Engineer: A lone tryptophan sits among acidic residues on a strand of our target, a Staphylococcus pathogenicity island protein.

The target sequence is: MSDKYVQIMPAPNNLYAIYEDEGEEIESRIVMFALSEDGDITMLDMDKNGWLDEAITACNFKRVEYR

The starting minibinder is: GPADDARRRRVLRRIRAILRKMPAGVLFRAGPVDPDRRRLLEQKERHLEQIIALAEDELAREPDDYLEHKLEKYQSDLAWARRKLAQ

Structure prediction before any mutation:
């Protein structure tokens, strides 16, 4: 597992990452904010298998929405 | 071990650095791919190919479930980018 995050915190429960797949929008809840070693803050969502991924690094990421 | 952990961290850092070069918002506009968006998608394709090669090389040296997961995501991203370029 990568150790590149120096700090994490829970995200509010109403933030969603929106992705595009084959013309449809797909949503995934943002579960954490993380501070990287480089000083950047990023947003993590969780996939169906429990893996945490940086939402904005996905090629098909569109936006974040409040719900 | 520690040397293997350090190498993997360096590989992951390189991958993250490449990913951060690509602005996400421009790539996701609906509709036909204009010339500027095409150029950025082509840059994304080249970067993803580089990232996939780095991940494959590291996995060949030492298996890792997390890196295998990330490789699957990068390959899916590359397929997505290639579909957009075909439009």
């Amino acid at each position: 597992m990568s150790d590149k995050y120096v700090q994490i915190m829970p995200a509010p429960n109403n933030l969603y990452a929106i992705y595009e797949d084959e013309g449809e929008e797909i949503e995934s809840r943002i579960v954490m904010f993380a501070l990287s070693e480089d000083g950047d803050i990023t947003m993590l969502d969780m996939d169906k298998n429990g893996w945490l991924d940086e939402a904005i690094t996905a090629c098909n990421f569109k936006r974040v929405e409040y719900r | 071990g520690p040397a293997d952990d350090a190498r993997r961290r360096r590989v992951l850092r390189r991958i993250r650095a490449i990913l951060r070069k690509m602005p996400a918002g421009v790539l996701f506009r609906a509709g036909p791919v204009d010339p500027d968006r095409r150029r950025l998608l082509e840059q994304k394709e080249r970067h993803l190919e580089q990232i996939i090669a780095l991940a494959e090389d590291e996995l060949a040296r030492e298996p890792d479930d997390y890196l295998e997961h990330k490789l699957e995501k990068y390959q899916s991203d590359l397929a997505w980018a290639r579909r957009k370029l075909a439009q």

Analyst: Every structure and binding effect we discuss is computed, not measured.

Engineer: All swaps are in the binder, and each design is compared with the parent, the best so far. I'm tempted to drop Pro23Arg, in helix 1. The start has no reliable pose, so the proline's contacts are unknown. Would I miss a better binder?

Analyst: Yes, it's predicted to bind better and becomes the parent. Arg23 forms salt bridges with target Asp40 and Glu54 and rests against Ile56 and Thr57. A long, positive side chain probably suits this acidic patch.

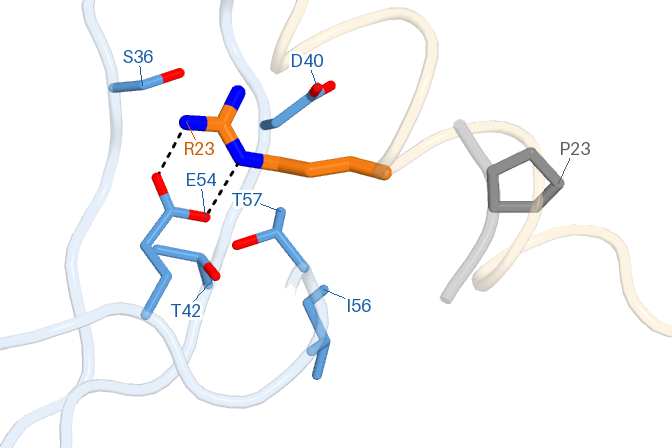
Pro23Arg, with the old binder overlaid on the new pose, shows the old side chain in gray, the new in orange, and target residues including Asp40, Glu54, Ile56 and Thr57 in blue. The close-ups each come from a single predicted structure, whose polar contacts are dashed; only those that persist from model to model count as bonds in the text.

Engineer: Lys44, in helix 2, lies against target Cys59. Is binding lost with Lys44Leu?

Analyst: Yes, predicted binding declines. No reliable pose emerges to explain why.

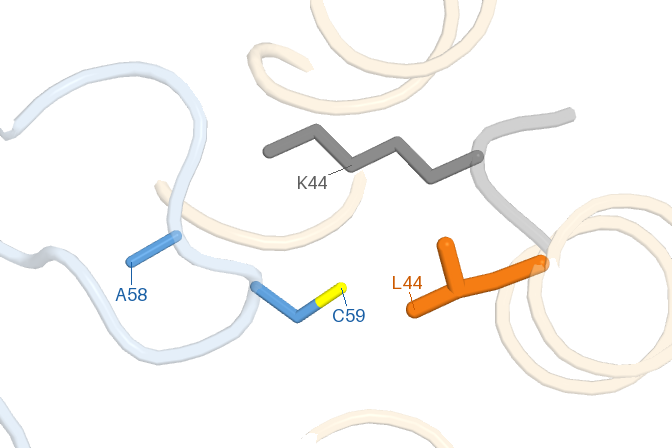
Lys44Leu beside target Ala58 and Cys59.

Engineer: In helix 1, Leu19 meets target Thr57, while Arg20 engages target Asp38 and Asp40. Loop residue Asp64 grazes target Ser2. Are Leu19Val, Arg20Phe and Asp64Leu beneficial together?

Analyst: No, they're modelled as detrimental, with uncertain placement. Losing Arg20's salt bridge may contribute.

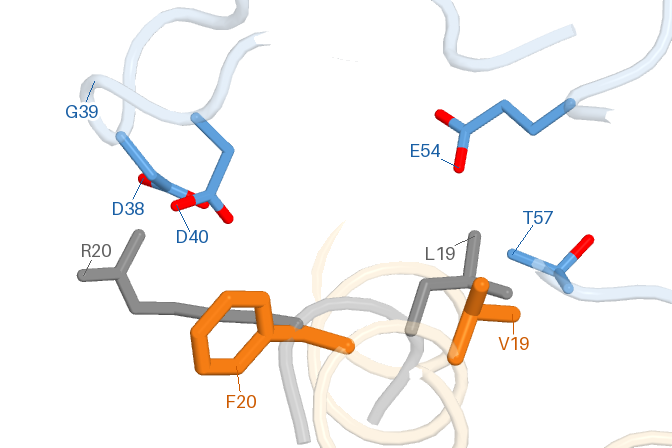
Arg20Phe and Leu19Val near target Asp38, Asp40 and Thr57.

Engineer: Arg16 pairs with target Glu37, Arg20 with target Asp40, and helix 2's Leu48 brushes target Cys59. Would dropping the design with Arg16His, Arg20Glu and Leu48Phe cost me a better binder?

Analyst: No, drop it; predicted binding falls sharply, without a dependable pose. Removing two positive charges and adding an acid likely suits this acidic surface poorly.

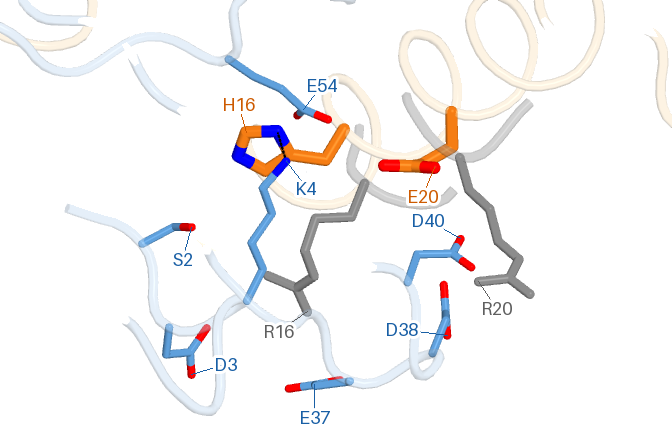
Arg16His and Arg20Glu near target Glu37, Asp38 and Asp40.

Engineer: Loop residue Arg29 grazes target Lys62, Lys44 meets target Cys59, and helix 3's Asp77 rests on target Ala58 and Cys59. Is binding lost with Arg29Glu, Lys44Leu and Asp77Asn?

Analyst: No, a gain is predicted, making this the parent. Asn77 hydrogen-bonds to the target backbone at Thr57 and Cys59, Leu44 only brushes Cys59, and Glu29 sits near the like-charged target Glu20. The pose shifts: binder Arg9, Arg13 and Arg16 now pair with target Glu37, Asp38 and Glu54, respectively. The new amide may help, but no swap can take sole credit.

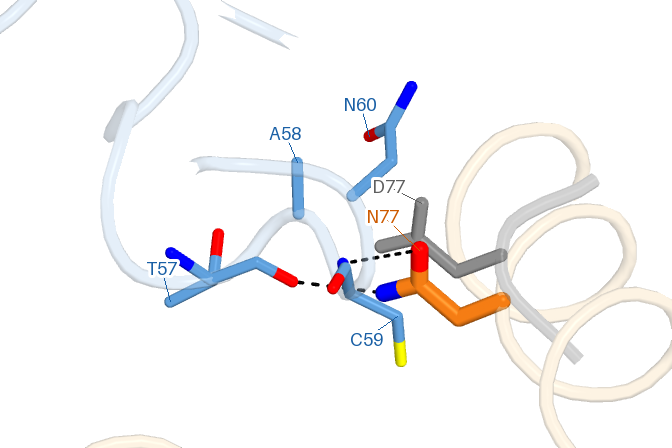
Asp77Asn beside target Thr57, Ala58, Cys59 and Asn60.

Engineer: Helix 1's Arg8 pairs with target Asp3 and, like helix 2's Glu58, touches target Met1. Helix 3's Tyr66 contacts target Ser2 and Trp51. Do Arg8Asn, Glu58Asp and Tyr66Met help?

Analyst: No, they're predicted to hurt. Met66 retains target Trp51, but Asn8 and Asp58 make no lasting contact, perhaps for lack of reach. The pose shifts, and binder Arg9 and Arg13 lose their salt bridges.

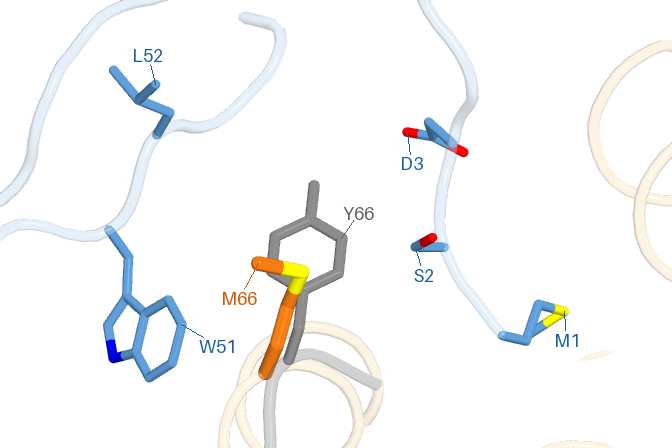
Tyr66Met near target Met1, Ser2 and Trp51.

Engineer: Leu54, in helix 2, has no consistent target contact. Would I miss anything by skipping Leu54Ile?

Analyst: Not as a single swap: computed binding is far worse, with no reliable pose. The contacts don't explain it.

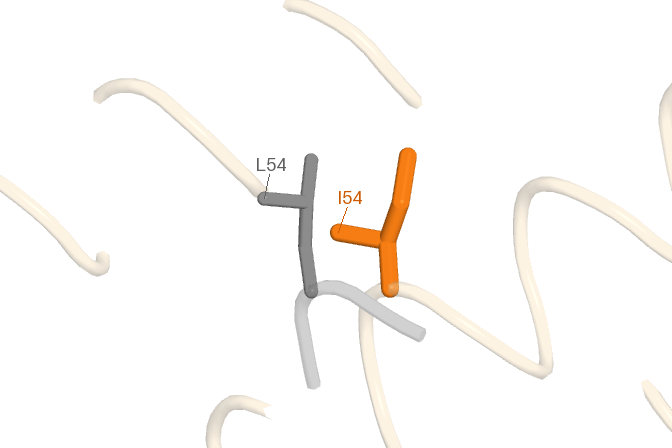
Leu54Ile, with no target residue close enough to draw.

Engineer: Leu48 also lacks a steady target contact in this parent. Does binding suffer with Leu48His?

Analyst: Yes, severely in the prediction, and placement is uncertain. A polar ring might disturb the binder's own packing.

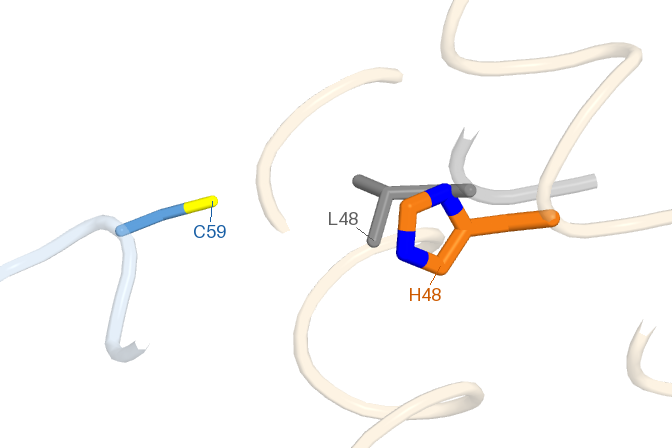
Leu48His overlaid on the parent's pose, near target Cys59.

Engineer: In helix 3, Tyr66 touches target Ser2 and Trp51, His69 lies against target Trp51 and hydrogen-bonds to Asp53, and Trp80 meets target Cys59. Are Tyr66His, His69Arg and Trp80Arg beneficial?

Analyst: No, they're predicted to be very damaging, and no pose is trustworthy. Replacing three aromatic side chains probably spoils the fit.

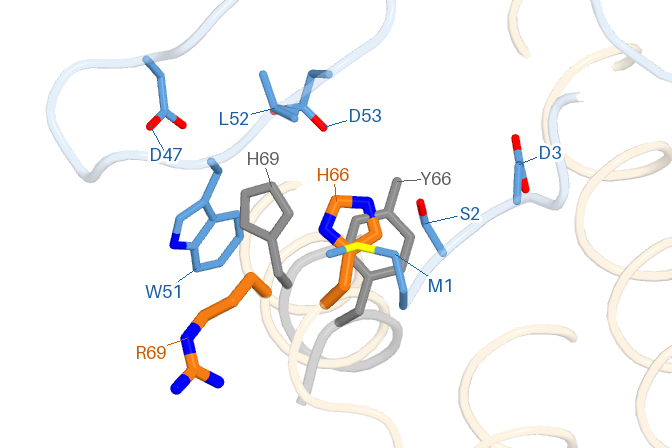
Tyr66His and His69Arg near target Ser2, Trp51 and Asp53.

Engineer: I'd consider dropping Leu48Met, at that leucine with no steady target partner. Would I miss an improvement?

Analyst: No, expected binding drops steeply, without a clear pose. Methionine is hydrophobic too, so leucine's shape may matter.

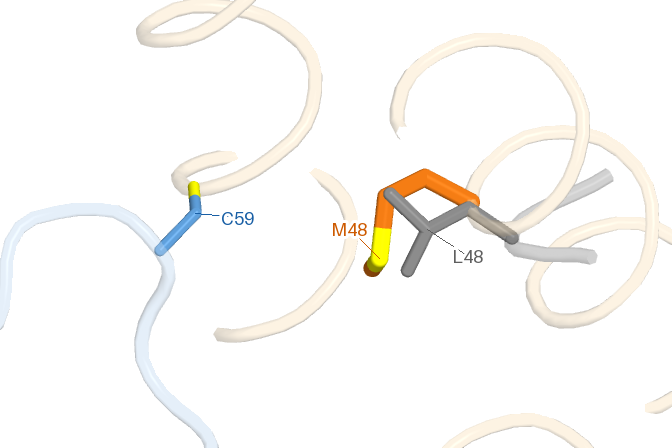
Leu48Met near target Cys59.

Engineer: Arg13 and Arg16 pair with target Asp38 and Glu54, while Arg23 now bonds to the target backbone at Ile56, Ala58 and Phe61. Is binding lost with Arg13Pro, Arg16Val and Arg23Asp?

Analyst: Yes, the predicted loss is large, with no reliable docking. Charge pairing presumably suffers, and proline may distort helix 1.

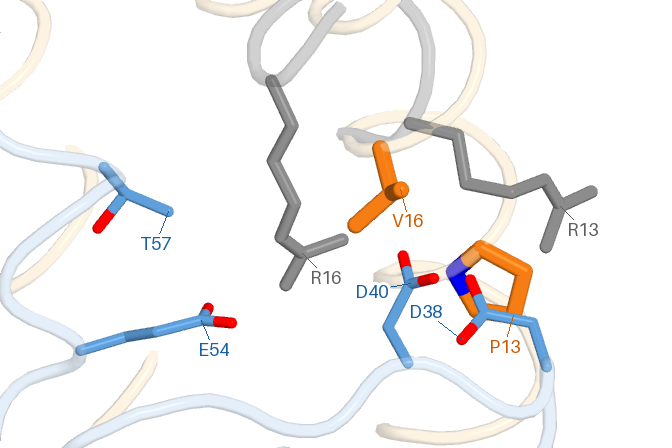
Arg16Val and Arg13Pro overlaid on the parent's pose, near target Asp38, Glu54 and Thr57.

Engineer: Arg9 pairs with target Glu37, helix 3's Asp65 touches target Trp51, and His69 engages target Trp51 and Asp53. Do Arg9Lys, Asp65Glu and His69Leu improve engagement?

Analyst: No, modelled binding is much worse and the pose uncertain. Leucine can't make histidine's hydrogen bond, though the two conservative swaps could matter too.

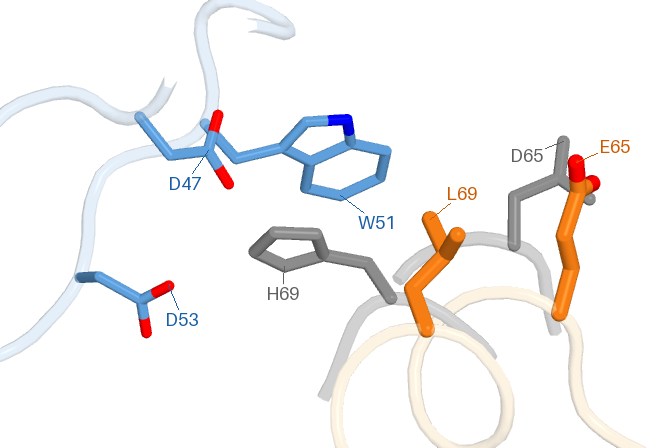
His69Leu and Asp65Glu near target Asp47, Trp51 and Asp53.

Engineer: Asp65 meets target Trp51, Lys73 grazes target Asp53, and Asn77 bonds to the target backbone. Would discarding Asp65Glu, Lys73Met and Asn77Leu, all in helix 3, forfeit a better binder?

Analyst: No, that design is predicted to bind far worse and has no dependable pose. Losing the amide's hydrogen bonds is one plausible cause.

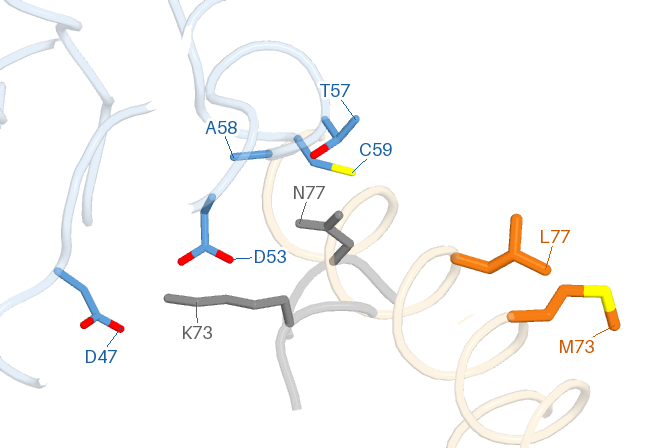
Asn77Leu and Lys73Met overlaid on the parent's pose, near target Asp53, Thr57 and Cys59.

Engineer: Arg8 engages target Met1 and Asp3, helix 3's Leu67 brushes target Met1, and His69 holds target Trp51 and Asp53. Does binding fall with Arg8Val, Leu67Tyr and His69Leu?

Analyst: Yes, steeply in the prediction, leaving placement unresolved. Giving up both a salt bridge and a hydrogen bond may be responsible.

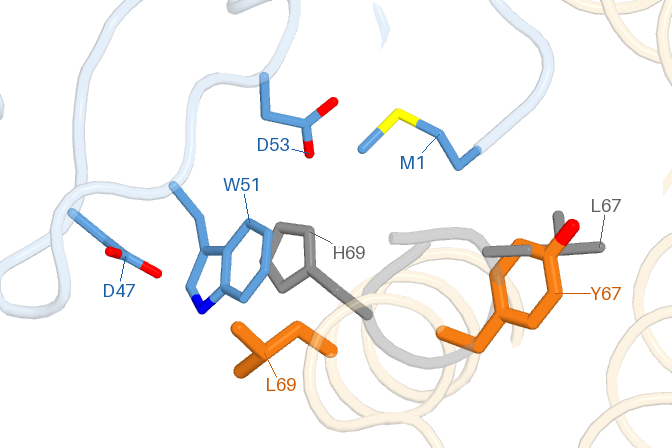
His69Leu and Leu67Tyr near target Met1, Trp51 and Asp53.

Engineer: Leu48 has no steady target partner, Asn77 bonds to target Thr57 and Cys59, and Trp80 rests on that cysteine. Are Leu48Ile, Asn77Ala and Trp80Val beneficial?

Analyst: No, they're modelled as strongly detrimental, with no clear pose. The smaller side chains may lose their hold on the target's loop, or Ile48 may upset the binder's packing.

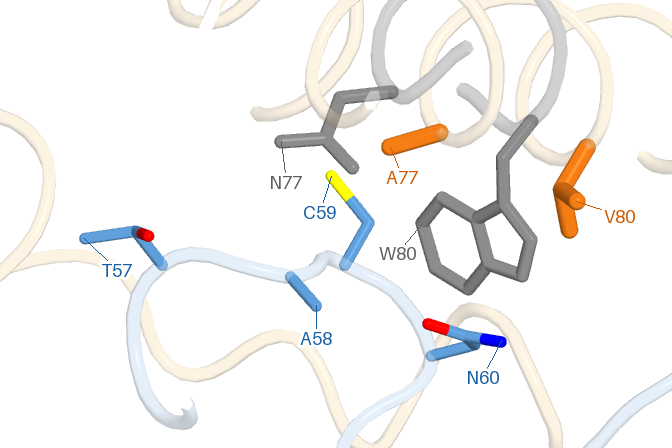
Asn77Ala and Trp80Val overlaid on the parent's pose, near target Thr57, Cys59 and Asn60.

Engineer: Gln50, in helix 2, makes no lasting target contact. If I drop Gln50Glu, do I miss a better binder?

Analyst: Yes, keep it as the parent; predicted binding improves. Glu50 makes no lasting contact either, while Arg9 loses its bridge to target Glu37 and Arg23 its bond to target Phe61. The contacts leave this gain unexplained.

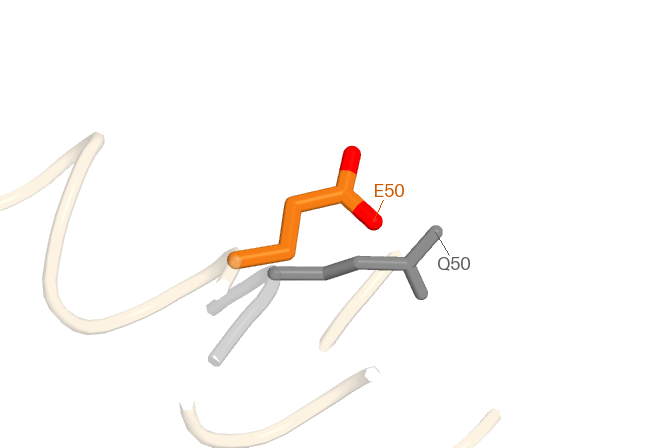
Gln50Glu, with no target residue close enough to draw.

Engineer: Arg13 now only grazes target Asp38. Is binding lost with Arg13Glu?

Analyst: Yes, computed binding falls sharply, and no pose is reliable. Glutamate likely repels that aspartate.

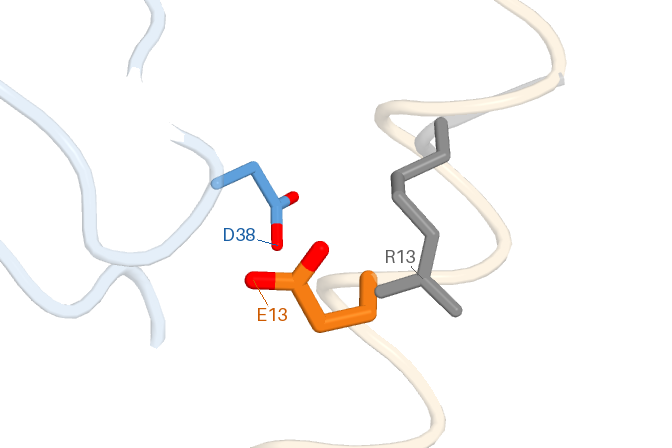
Arg13Glu overlaid on the parent's pose, near target Asp38.

Engineer: His69 still lies against target Trp51 and hydrogen-bonds to Asp53. Can His69Phe be regarded as beneficial?

Analyst: No, it's predicted to be highly detrimental. Phe69 keeps no steady contact, the pose shifts, and binder Arg16 and Tyr66 lose their packing against target Glu54 and Ser2, respectively. A ring alone seems insufficient without histidine's hydrogen bonding or smaller size.

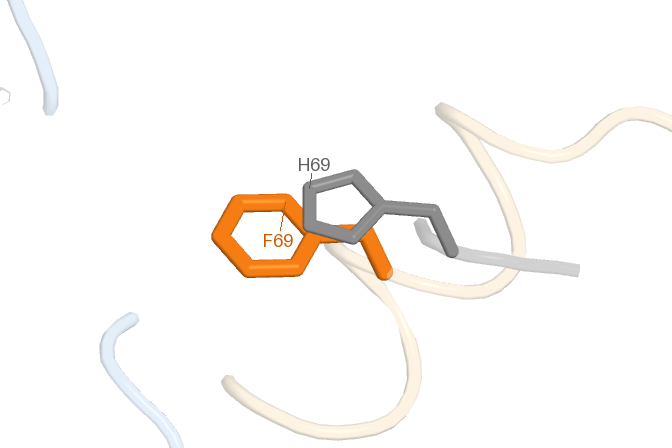
His69Phe, with the old binder overlaid on the new pose and no target residue close enough to draw.

Engineer: Helix 1's Asp4 and helix 2's Leu54 lack steady target contacts, and Arg20 now just brushes target Asp40. Would dropping Asp4Ala, Arg20Lys and Leu54Ile mean missing a better binder?

Analyst: Yes, that design is predicted to bind better and becomes the parent. None of the new residues holds a target contact, but binder Leu12 now rests on target Thr57, suggesting an indirect effect. Leu54Ile fares badly alone, so context apparently matters.

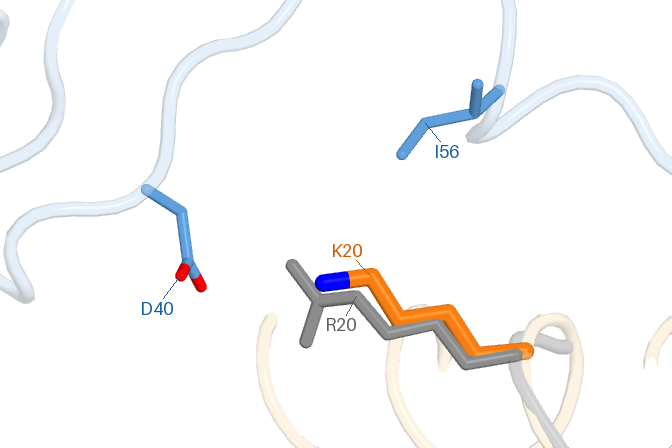
Arg20Lys near target Asp40 and Ile56.

Engineer: Which design is best overall?

Analyst: That one, carrying Asp4Ala, Arg20Lys, Pro23Arg, Arg29Glu, Lys44Leu, Gln50Glu, Leu54Ile and Asp77Asn. It's predicted to bind far better than the start, with a confidently modelled interface.

Its sequence is: GPAADARRRRVLRRIRAILKKMRAGVLFEAGPVDPDRRRLLEQLERHLEEIIAIAEDELAREPDDYLEHKLEKYQSNLAWARRKLAQ

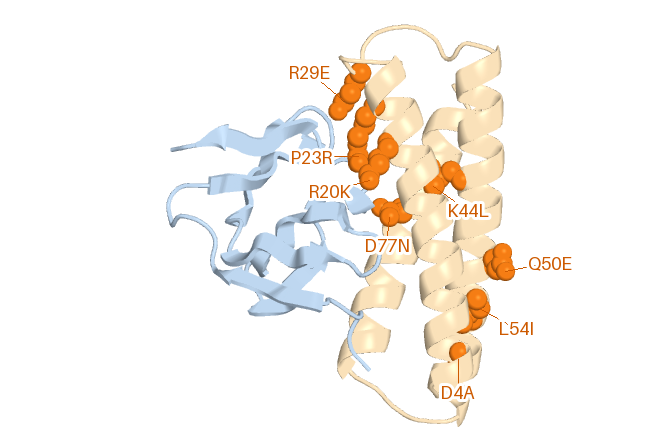
The whole final complex, with the target pale blue, the binder pale orange and side chains that differ from the start as orange spheres.

Engineer: So what does this target want from a binder?

Analyst: The predictions favor a positive helix 1. Arg8 and Arg16 pair with target Asp3 and Glu54, and Arg23 reaches the target backbone at Ile56 and Ala58. Between them, the binder's hydrophobic Leu12 and Leu19 cover target Thr57.

On helix 3, they favor rings and hydrogen bonding. Tyr66 and His69 meet target Trp51, with His69 and Lys70 engaging target Asp53. Asn77 bonds to the target backbone at Thr57 and Cys59, and Trp80 covers target Cys59 and Asn60. Single swaps support the binder's Arg13, Arg23 and His69; the other contacts rest on modelled structures and combined swaps.

The predictions disfavor acids at binder position 13 and probably along the neighboring arginines, phenylalanine at 69, and designs that strip away Asn77 or Trp80. They also favor leaving the binder's Leu48 alone, although it makes no steady contact with the target.